# Design review: a minibinder against a DUF479 domain-containing protein

The target is a DUF479 domain-containing protein from Gammaproteobacteria: MNFLAHLWLAEQTKTSFAGAILGDIARGADLSAYPDDIAHGIRLHRMVDATTDRHPLSVAARVRFGQGRRRYAGIVMDLVCDHILANDWKKFSDEALPDFCLRASIDIEQAAPWFLHAGGRAIEAQGFSKLLISYAGPAGIEYAISRTANRMRDPLPLIDAAKGWEAVAEEFRADLPVLLADLKRVELP

The starting minibinder has 63 residues: MDDDDDESKELREFAKEVLESMERNGHDPENVRRFKELLDSPSTMSFSKFMFLLIMYDDDLLR

Predicted structure:
């Protein structure tokens, strides 16, 4: 799961957007330095990722990658999940995708002290919102793949593994609502 | 789960390559240190974590 899926789950569970994103960088089990709502969101993010990694639908999707391409299946599937969510957004929310992305990003920008505390940087709302919205189209996914690949010593294996991502998205499209329904159930007491 | 299907394994290799590039290119030492600390974390490396490391600490992606 990438950023958009975590933010959508935060909305569905009425938990912190900032916590949903901070789960990637906040360290350790002792979250007492964070506000209670943010600490709760961090714990939920961690459980969502663990549940996604072991989920039968996620496992099955990764197994469908051929030998030699399976090394990149996680990168491709995480982008594919956020793509399907953004592309089919009207099936998941009554709020328009750009409005949701901006509202969530403003909330995250306002949480800058907690991003700095975790060792990160302040997230700028307009740039982050544009990133989230870009996942709805093939150009945004292909840009994310190329930016990621160009940070590697050899970019070609990832670029080649990702060539079929649209077909992977079509194969997984019916599964994503089922996966997301299960992820909504990982809500903490 | 199959060891070959652990998505975090490949993302860790990619993150190590990025860290080496940051070190060679003289990126902000504090960003290098924090990137390395998050990379060495025992938690699973998801794509969202990997993208966050790039956005937060890789100066080339912040420009």
């Amino acid at each position: 799961m990438n950023f958009l899926a975590h933010l959508w789950l935060a909305e569905q569970t009425k938990t912190s957007f900032a916590g949903a994103i901070l789960g990637d960088i906040a360290r350790g089990a002792d979250l007492s330095a964070y506000p209670d709502d943010i600490a709760h969101g961090i714990r939920l993010h961690r459980m969502v990722d663990a549940t996604t990694d072991r989920h039968p639908l996620s496992v099955a999707a990764r197994v469908r990658f051929g030998q030699g391409r399976r090394r990149y299946a996680g990168i491709v599937m995480d982008l594919v999940c956020d793509h399907i969510l953004a592309n089919d957004w009207k099936k998941f929310s009554d709020e328009a995708l750009p409005d949701f992305c901006l509202r969530a990003s403003i909330d995250i920008e306002q949480a800058a002290p907690w991003f700095l505390h975790a060792g990160g940087r302040a997230i700028e709302a307009q740039g982050f919102s544009k990133l989230l919205i870009s996942y709805a189209g093939p150009a945004g996914i292909e840009y994310a793949i190329s930016r990621t690949a160009n940070r590697m010593r050899d970019p070609l294996p990832l670029i080649d593994a990702a060539k079929g991502w649209e077909a992977v998205a079509e194969e997984f499209r019916a599964d994503l609502p089922v996966l997301l329904a299960d992820l909504k159930r990982v809500e903490l007491p | 789960m199959d060891d070959d299907d652990d998505e975090s394994k490949e993302l860790r290799e990619f993150a190590k390559e990025v860290l080496e590039s940051m070190e060679r290119n003289g990126h902000d030492p504090e960003n290098v240190r924090r990137f390395k600390e998050l990379l060495d974390s025992p938690s699973t490396m998801s794509f969202s974590k990997f993208m966050f490391l790039l956005i937060m600490y890789d100066d080339d992606l912040l420009r």

The site on the target is mostly helical. It includes acidic residues (Asp24, Asp49, Asp78), nonpolar ones (Phe3, Ile21, Ile25, Ile75, Leu79) and many arginines, among them Arg121, Arg147 and Arg151. All structures and binding outcomes here are computational predictions, and none has been measured.

## Helix 3 and its neighbours

Round 1 combines the binder mutations Glu17→Thr, Ser46→Trp, Lys49→Ala and Leu61→Phe. The result is a poorer predicted binder, so the starting design remains the current lead. Neither design docks convincingly, which leaves no contacts to explain the difference.

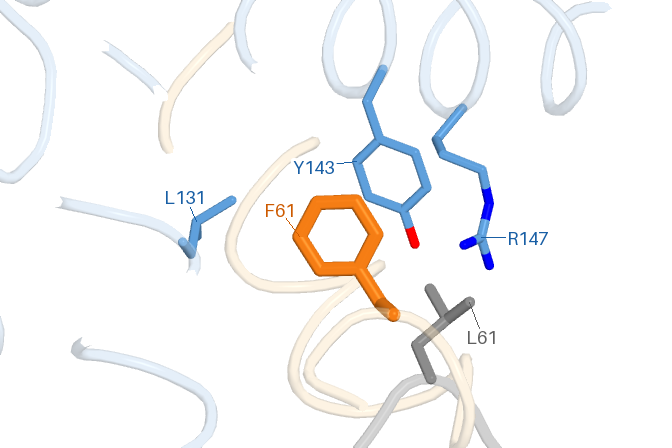
Leu61→Phe near target Leu131, Tyr143 and Arg147, with the old binder overlaid on the new pose (old side chain gray, new one orange, target residues blue). Dashes in these pictures mark polar contacts in a single prediction; the text follows the consensus of the predictions, so the two can differ.

Round 2 tries Phe52→Arg, which gives a better predicted binder and becomes the current lead. A well-defined complex now appears, with Arg52 of helix 3 lying against target Asn2 and Phe3 and forming salt bridges to target Asp24, Asp49 and Asp78. Its positive charge probably anchors the binder in an acidic pocket that phenylalanine cannot satisfy.

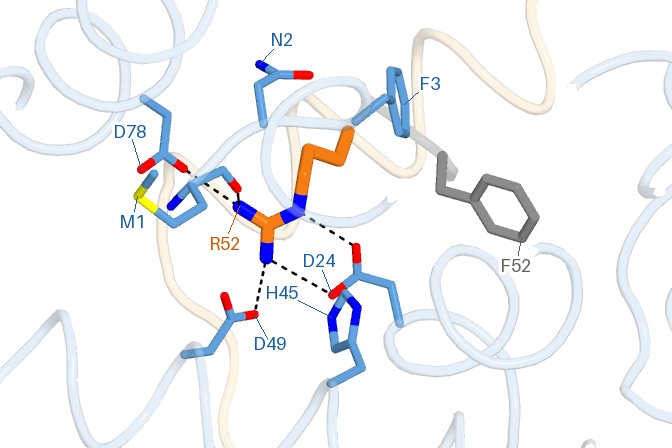
Phe52→Arg among target Asn2, Phe3, Asp24, Asp49 and Asp78.

In round 3, Arg63→Lys leaves predicted binding about the same and is not kept. The binder's terminal arginine has no lasting contact, and lysine only grazes target Gly127, so little seems to depend on this side chain.

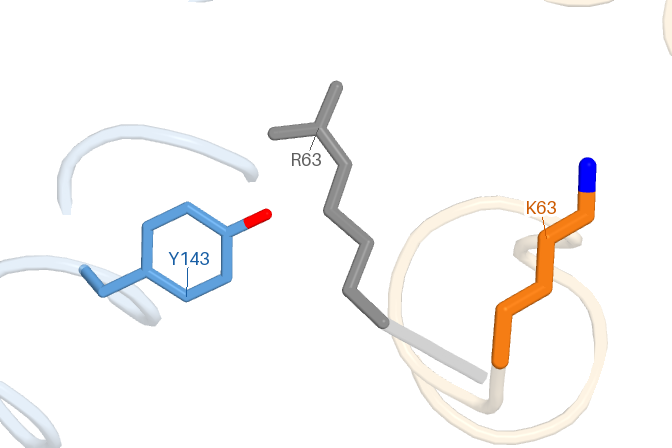
Arg63→Lys, shown with target Tyr143.

Met56→Phe, in round 4, makes a poorer predicted binder and is dropped. Methionine rests on target Phe3, Ile25 and Ile123, and the ring additionally reaches Ile21 and Phe115. Elsewhere, however, the binder loses hydrogen bonds to target Tyr72 and Arg151, and its Leu38 leaves target Ile25. The rigid ring may be bulky enough to displace the binder.

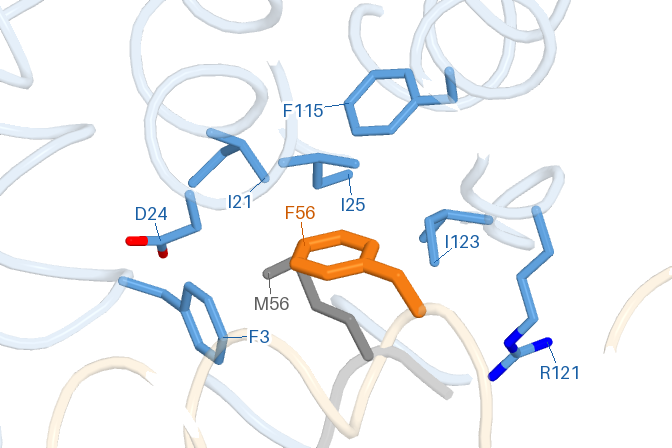
Met56→Phe beside target Phe3, Ile21, Ile25, Phe115 and Ile123.

Round 5 tests Arg52→Gln, a far poorer predicted binder that is set aside. The well-defined complex disappears. Glutamine can donate hydrogen bonds but cannot replace the salt bridges to the target's aspartates, which suggests that the charge itself matters.

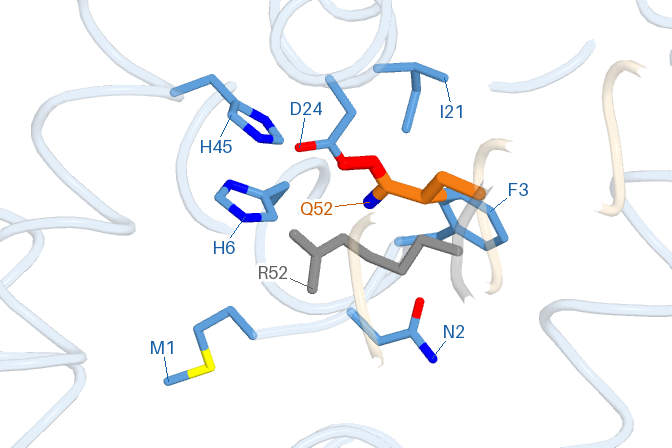
Arg52→Gln near target Asn2, Phe3, Asp24 and His45.

Round 6 brings Val18→Ile, Glu20→Arg, Ile55→Met and Asp59→Asn. This is a far poorer predicted binder, with no reliable placement, and the current lead stands. There, binder Val18 touches target Arg151, binder Ile55 touches target Phe3, and binder Asp59 pairs with target Arg121, while Glu20 has no regular partner. Losing the salt bridge or disturbing the packing could be responsible, but the mutations cannot be separated.

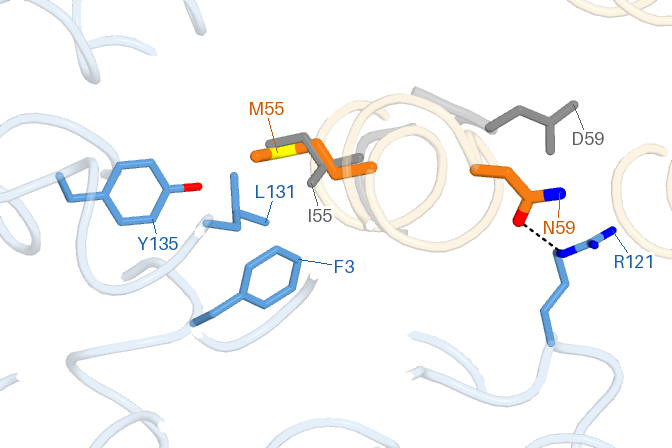
Ile55→Met and Asp59→Asn with target Phe3, Arg121, Leu131 and Tyr135.

## The target's charged patches and nearby nonpolar surface

Round 7 pairs Met22→Phe with Asn25→Asp in helix 1, yielding a better predicted binder, and both carry forward. Previously, Met22 has no stable contact and Asn25 only brushes target Arg151. Now the ring lies against that arginine and the aspartate forms a salt bridge with it, although binder His27 loses its hydrogen bond there. Either mutation could supply the gain.

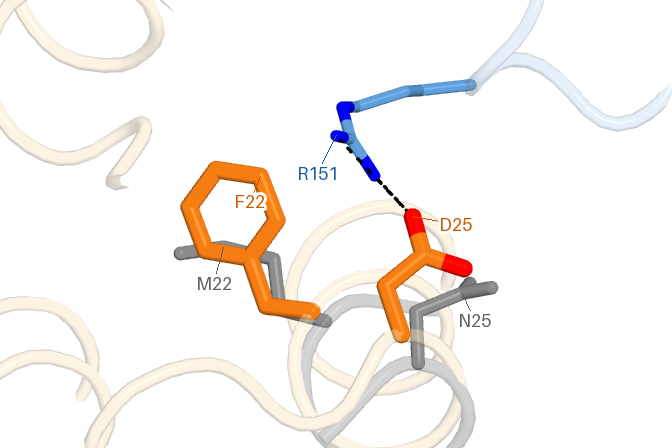
Asn25→Asp and Met22→Phe beside target Arg151.

With Arg52→Glu in round 8, the design is a far poorer predicted binder, so Arg52 stays. Glutamate gives up arginine's salt bridges and its hydrogen bond to the backbone of target Met1, and puts negative charge near target Asp24 and Asp78. Binder Lys49 picks up salt bridges to target Asp24 and Asp49, apparently without making up the loss.

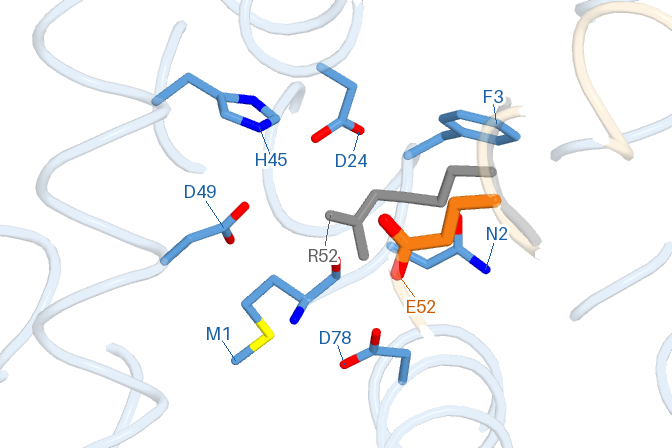
Arg52→Glu among target Met1, Asn2, Asp24, Asp49 and Asp78.

Round 9 introduces Glu17→Asp, Phe47→Lys and Met56→Leu, which together make a better predicted binder and enter the current lead. Asp17 retains glutamate's bonds to target Arg153 and adds contact with target Met152. Lys47, like phenylalanine, lies against target Tyr72 and Ile75, and it hydrogen-bonds to the backbone of target Arg71 despite their like charges. Leu56 keeps target Phe3 and Ile25 and reaches Ile21, perhaps filling this patch without the bulk of a ring. The individual contributions are unresolved.

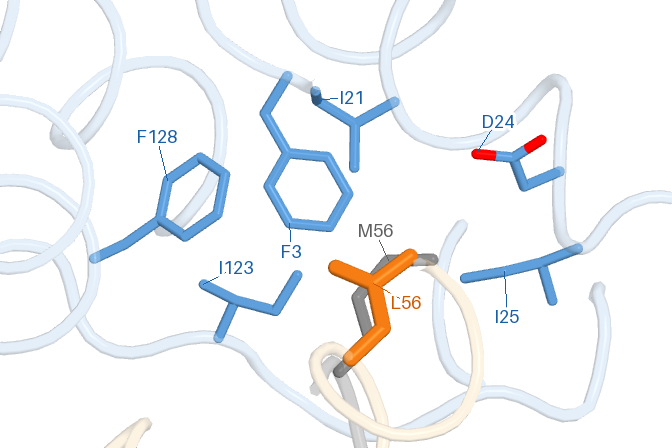
Met56→Leu near target Phe3, Ile21 and Ile25.

## The binder's tail, helix 2 and the rim

Round 10 makes Val18→Ala, Glu37→Asp, Leu61→Met and Arg63→Lys. A better predicted binder results, and it takes over as the current lead. Where valine leans on target Arg151, Ala18 forms a backbone-to-backbone hydrogen bond, possibly because a smaller side chain allows a closer approach. Asp37 turns a glancing contact with target Arg27 into a backbone hydrogen bond. Met61 adds target Ala144 to leucine's contacts with Tyr143 and Arg147. Lys63 remains peripheral and made no clear difference in round 3, so the gain probably comes from among the others.

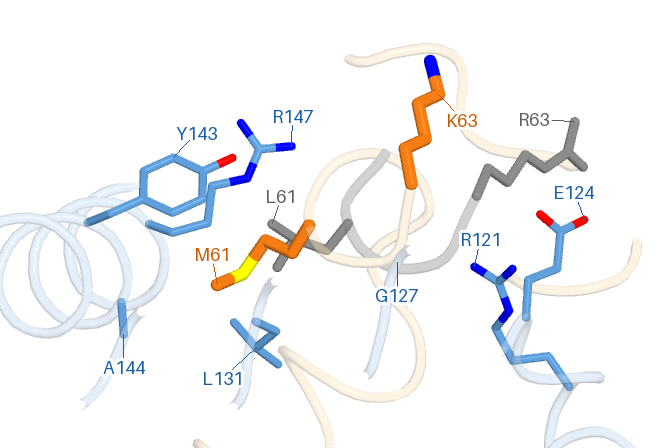
Leu61→Met and Arg63→Lys with target Gly127, Tyr143, Ala144 and Arg147.

Leu38→Val, in round 11, is neither a better nor a poorer predicted binder and is not adopted. This helix 2 residue shifts from target Ile25 to Arg27, while binder Leu53 picks up Ile25, which may compensate.

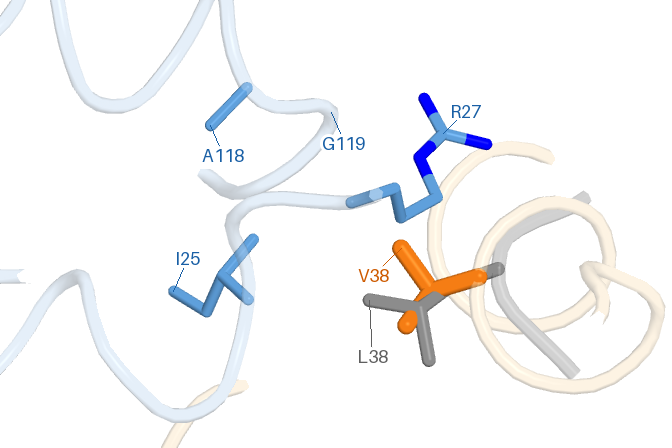
Leu38→Val near target Ile25 and Arg27.

Round 12 groups Phe22→Gln, His27→Gln, Ser41→Glu and Lys49→His. Predicted binding holds level, and the current lead is unchanged. Gln22 still lies against target Arg151, hinting that a ring is optional, while Gln27 loses histidine's hydrogen bond to it. Glu41, like serine, only skims target Arg27. His49 stays on target Asp24 and adds a hydrogen bond to its backbone, so gains and losses may cancel.

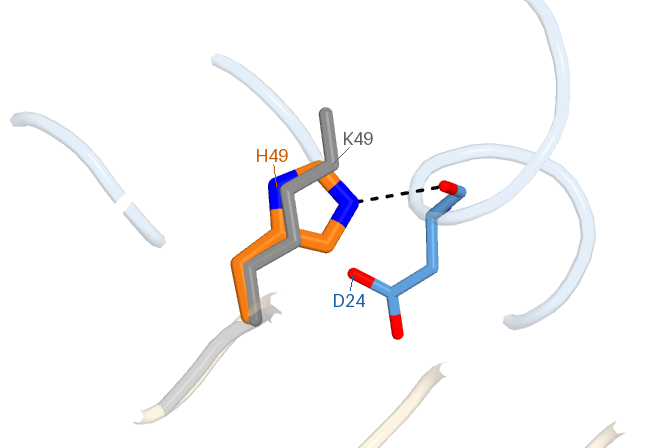
Lys49→His beside target Asp24.

## The surface around target Ile75 and Met152

In round 13, Phe14→Val, Ala18→Glu, Met51→Trp and Met61→Ala produce a far poorer predicted binder, and all are discarded. Val14 loses target Tyr72 and Met152, and Ala61 retains only a faint contact with target Arg147. Trp51 keeps target Ile75 and Thr148 but trades Asp78 and Leu79 for Met152. Although Glu18 gains a salt bridge to target Arg151, binder Asp17 loses its hydrogen bond to target Arg153. Disrupted packing is a plausible cause, though no single mutation can be blamed.

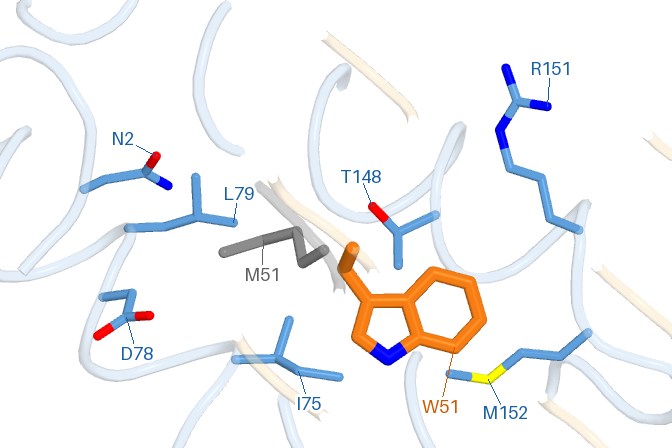
Met51→Trp among target Ile75, Asp78, Leu79, Thr148 and Met152.

Round 14 tests Phe14→Met alone, giving a comparable predicted binder that is not retained. Methionine keeps the contact with target Met152 and loses Tyr72, which suggests that the latter contact is dispensable.

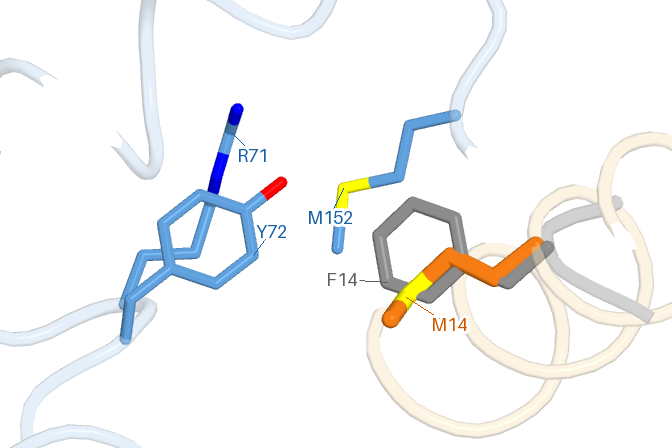
Phe14→Met with target Arg71, Tyr72 and Met152.

Round 15 combines Phe14→Met with Lys36→Arg and Pro42→Lys. Predicted binding is essentially unchanged, and the current lead stays. Met14 sheds the ring's packing and only brushes target Met152. Binder position 36 still has no consistent partner, and Lys42 gains just a light touch on target Arg27, so these two probably add little.

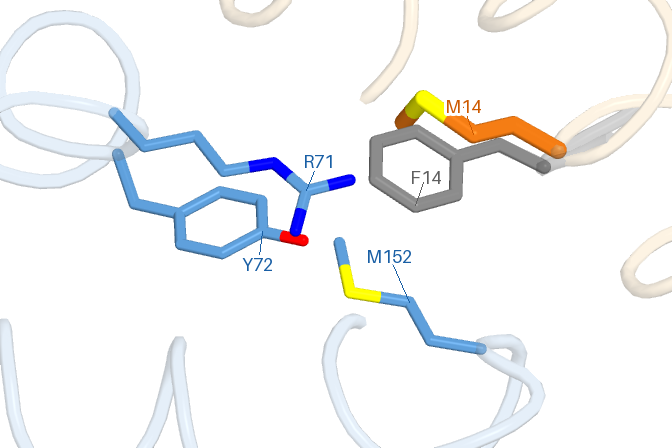
Phe14→Met in the combined variant, near target Arg71, Tyr72 and Met152.

## The whole interface

The best design comes from round 10 and is a far better predicted binder than the start: MDDDDDESKELREFAKDALESFERDGHDPENVRRFKDLLDSPSTMSKSKFMRLLILYDDDMLK

Its confidently modelled complex carries Glu17→Asp, Val18→Ala, Met22→Phe, Asn25→Asp, Glu37→Asp, Phe47→Lys, Phe52→Arg, Met56→Leu, Leu61→Met and Arg63→Lys.

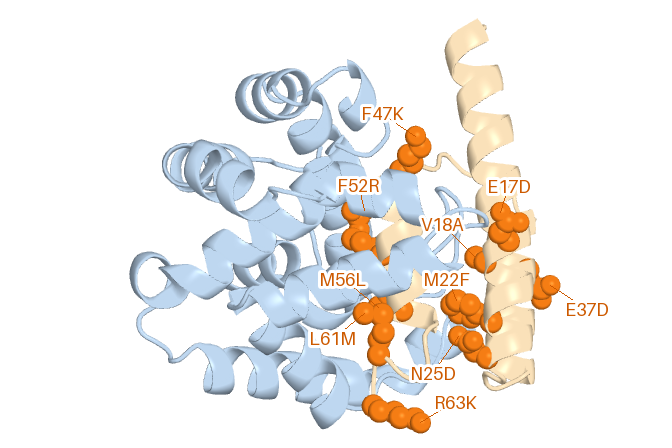
The final complex, with the target pale blue, the binder pale orange and side chains that differ from the start as orange spheres.

Above all, the predictions favor arginine at binder position 52, facing target Asp24, Asp49 and Asp78. Around it they favor medium-sized nonpolar side chains: at 55 and 56 against target Phe3, at 51 against target Ile75 and Leu79, and at 61 against target Tyr143. Acidic residues at binder positions 17, 25 and 58 to 60 complement the target's arginines, and a small residue appears to suit position 18. These surrounding preferences rest mostly on grouped mutations and modelled contacts, so they are less certain. Binder positions 14, 38 and 63 tolerate conservative changes.

The predictions argue against a neutral or acidic residue at 52, an aromatic ring at 56, and changing several packed side chains at once in ways that strip their contacts.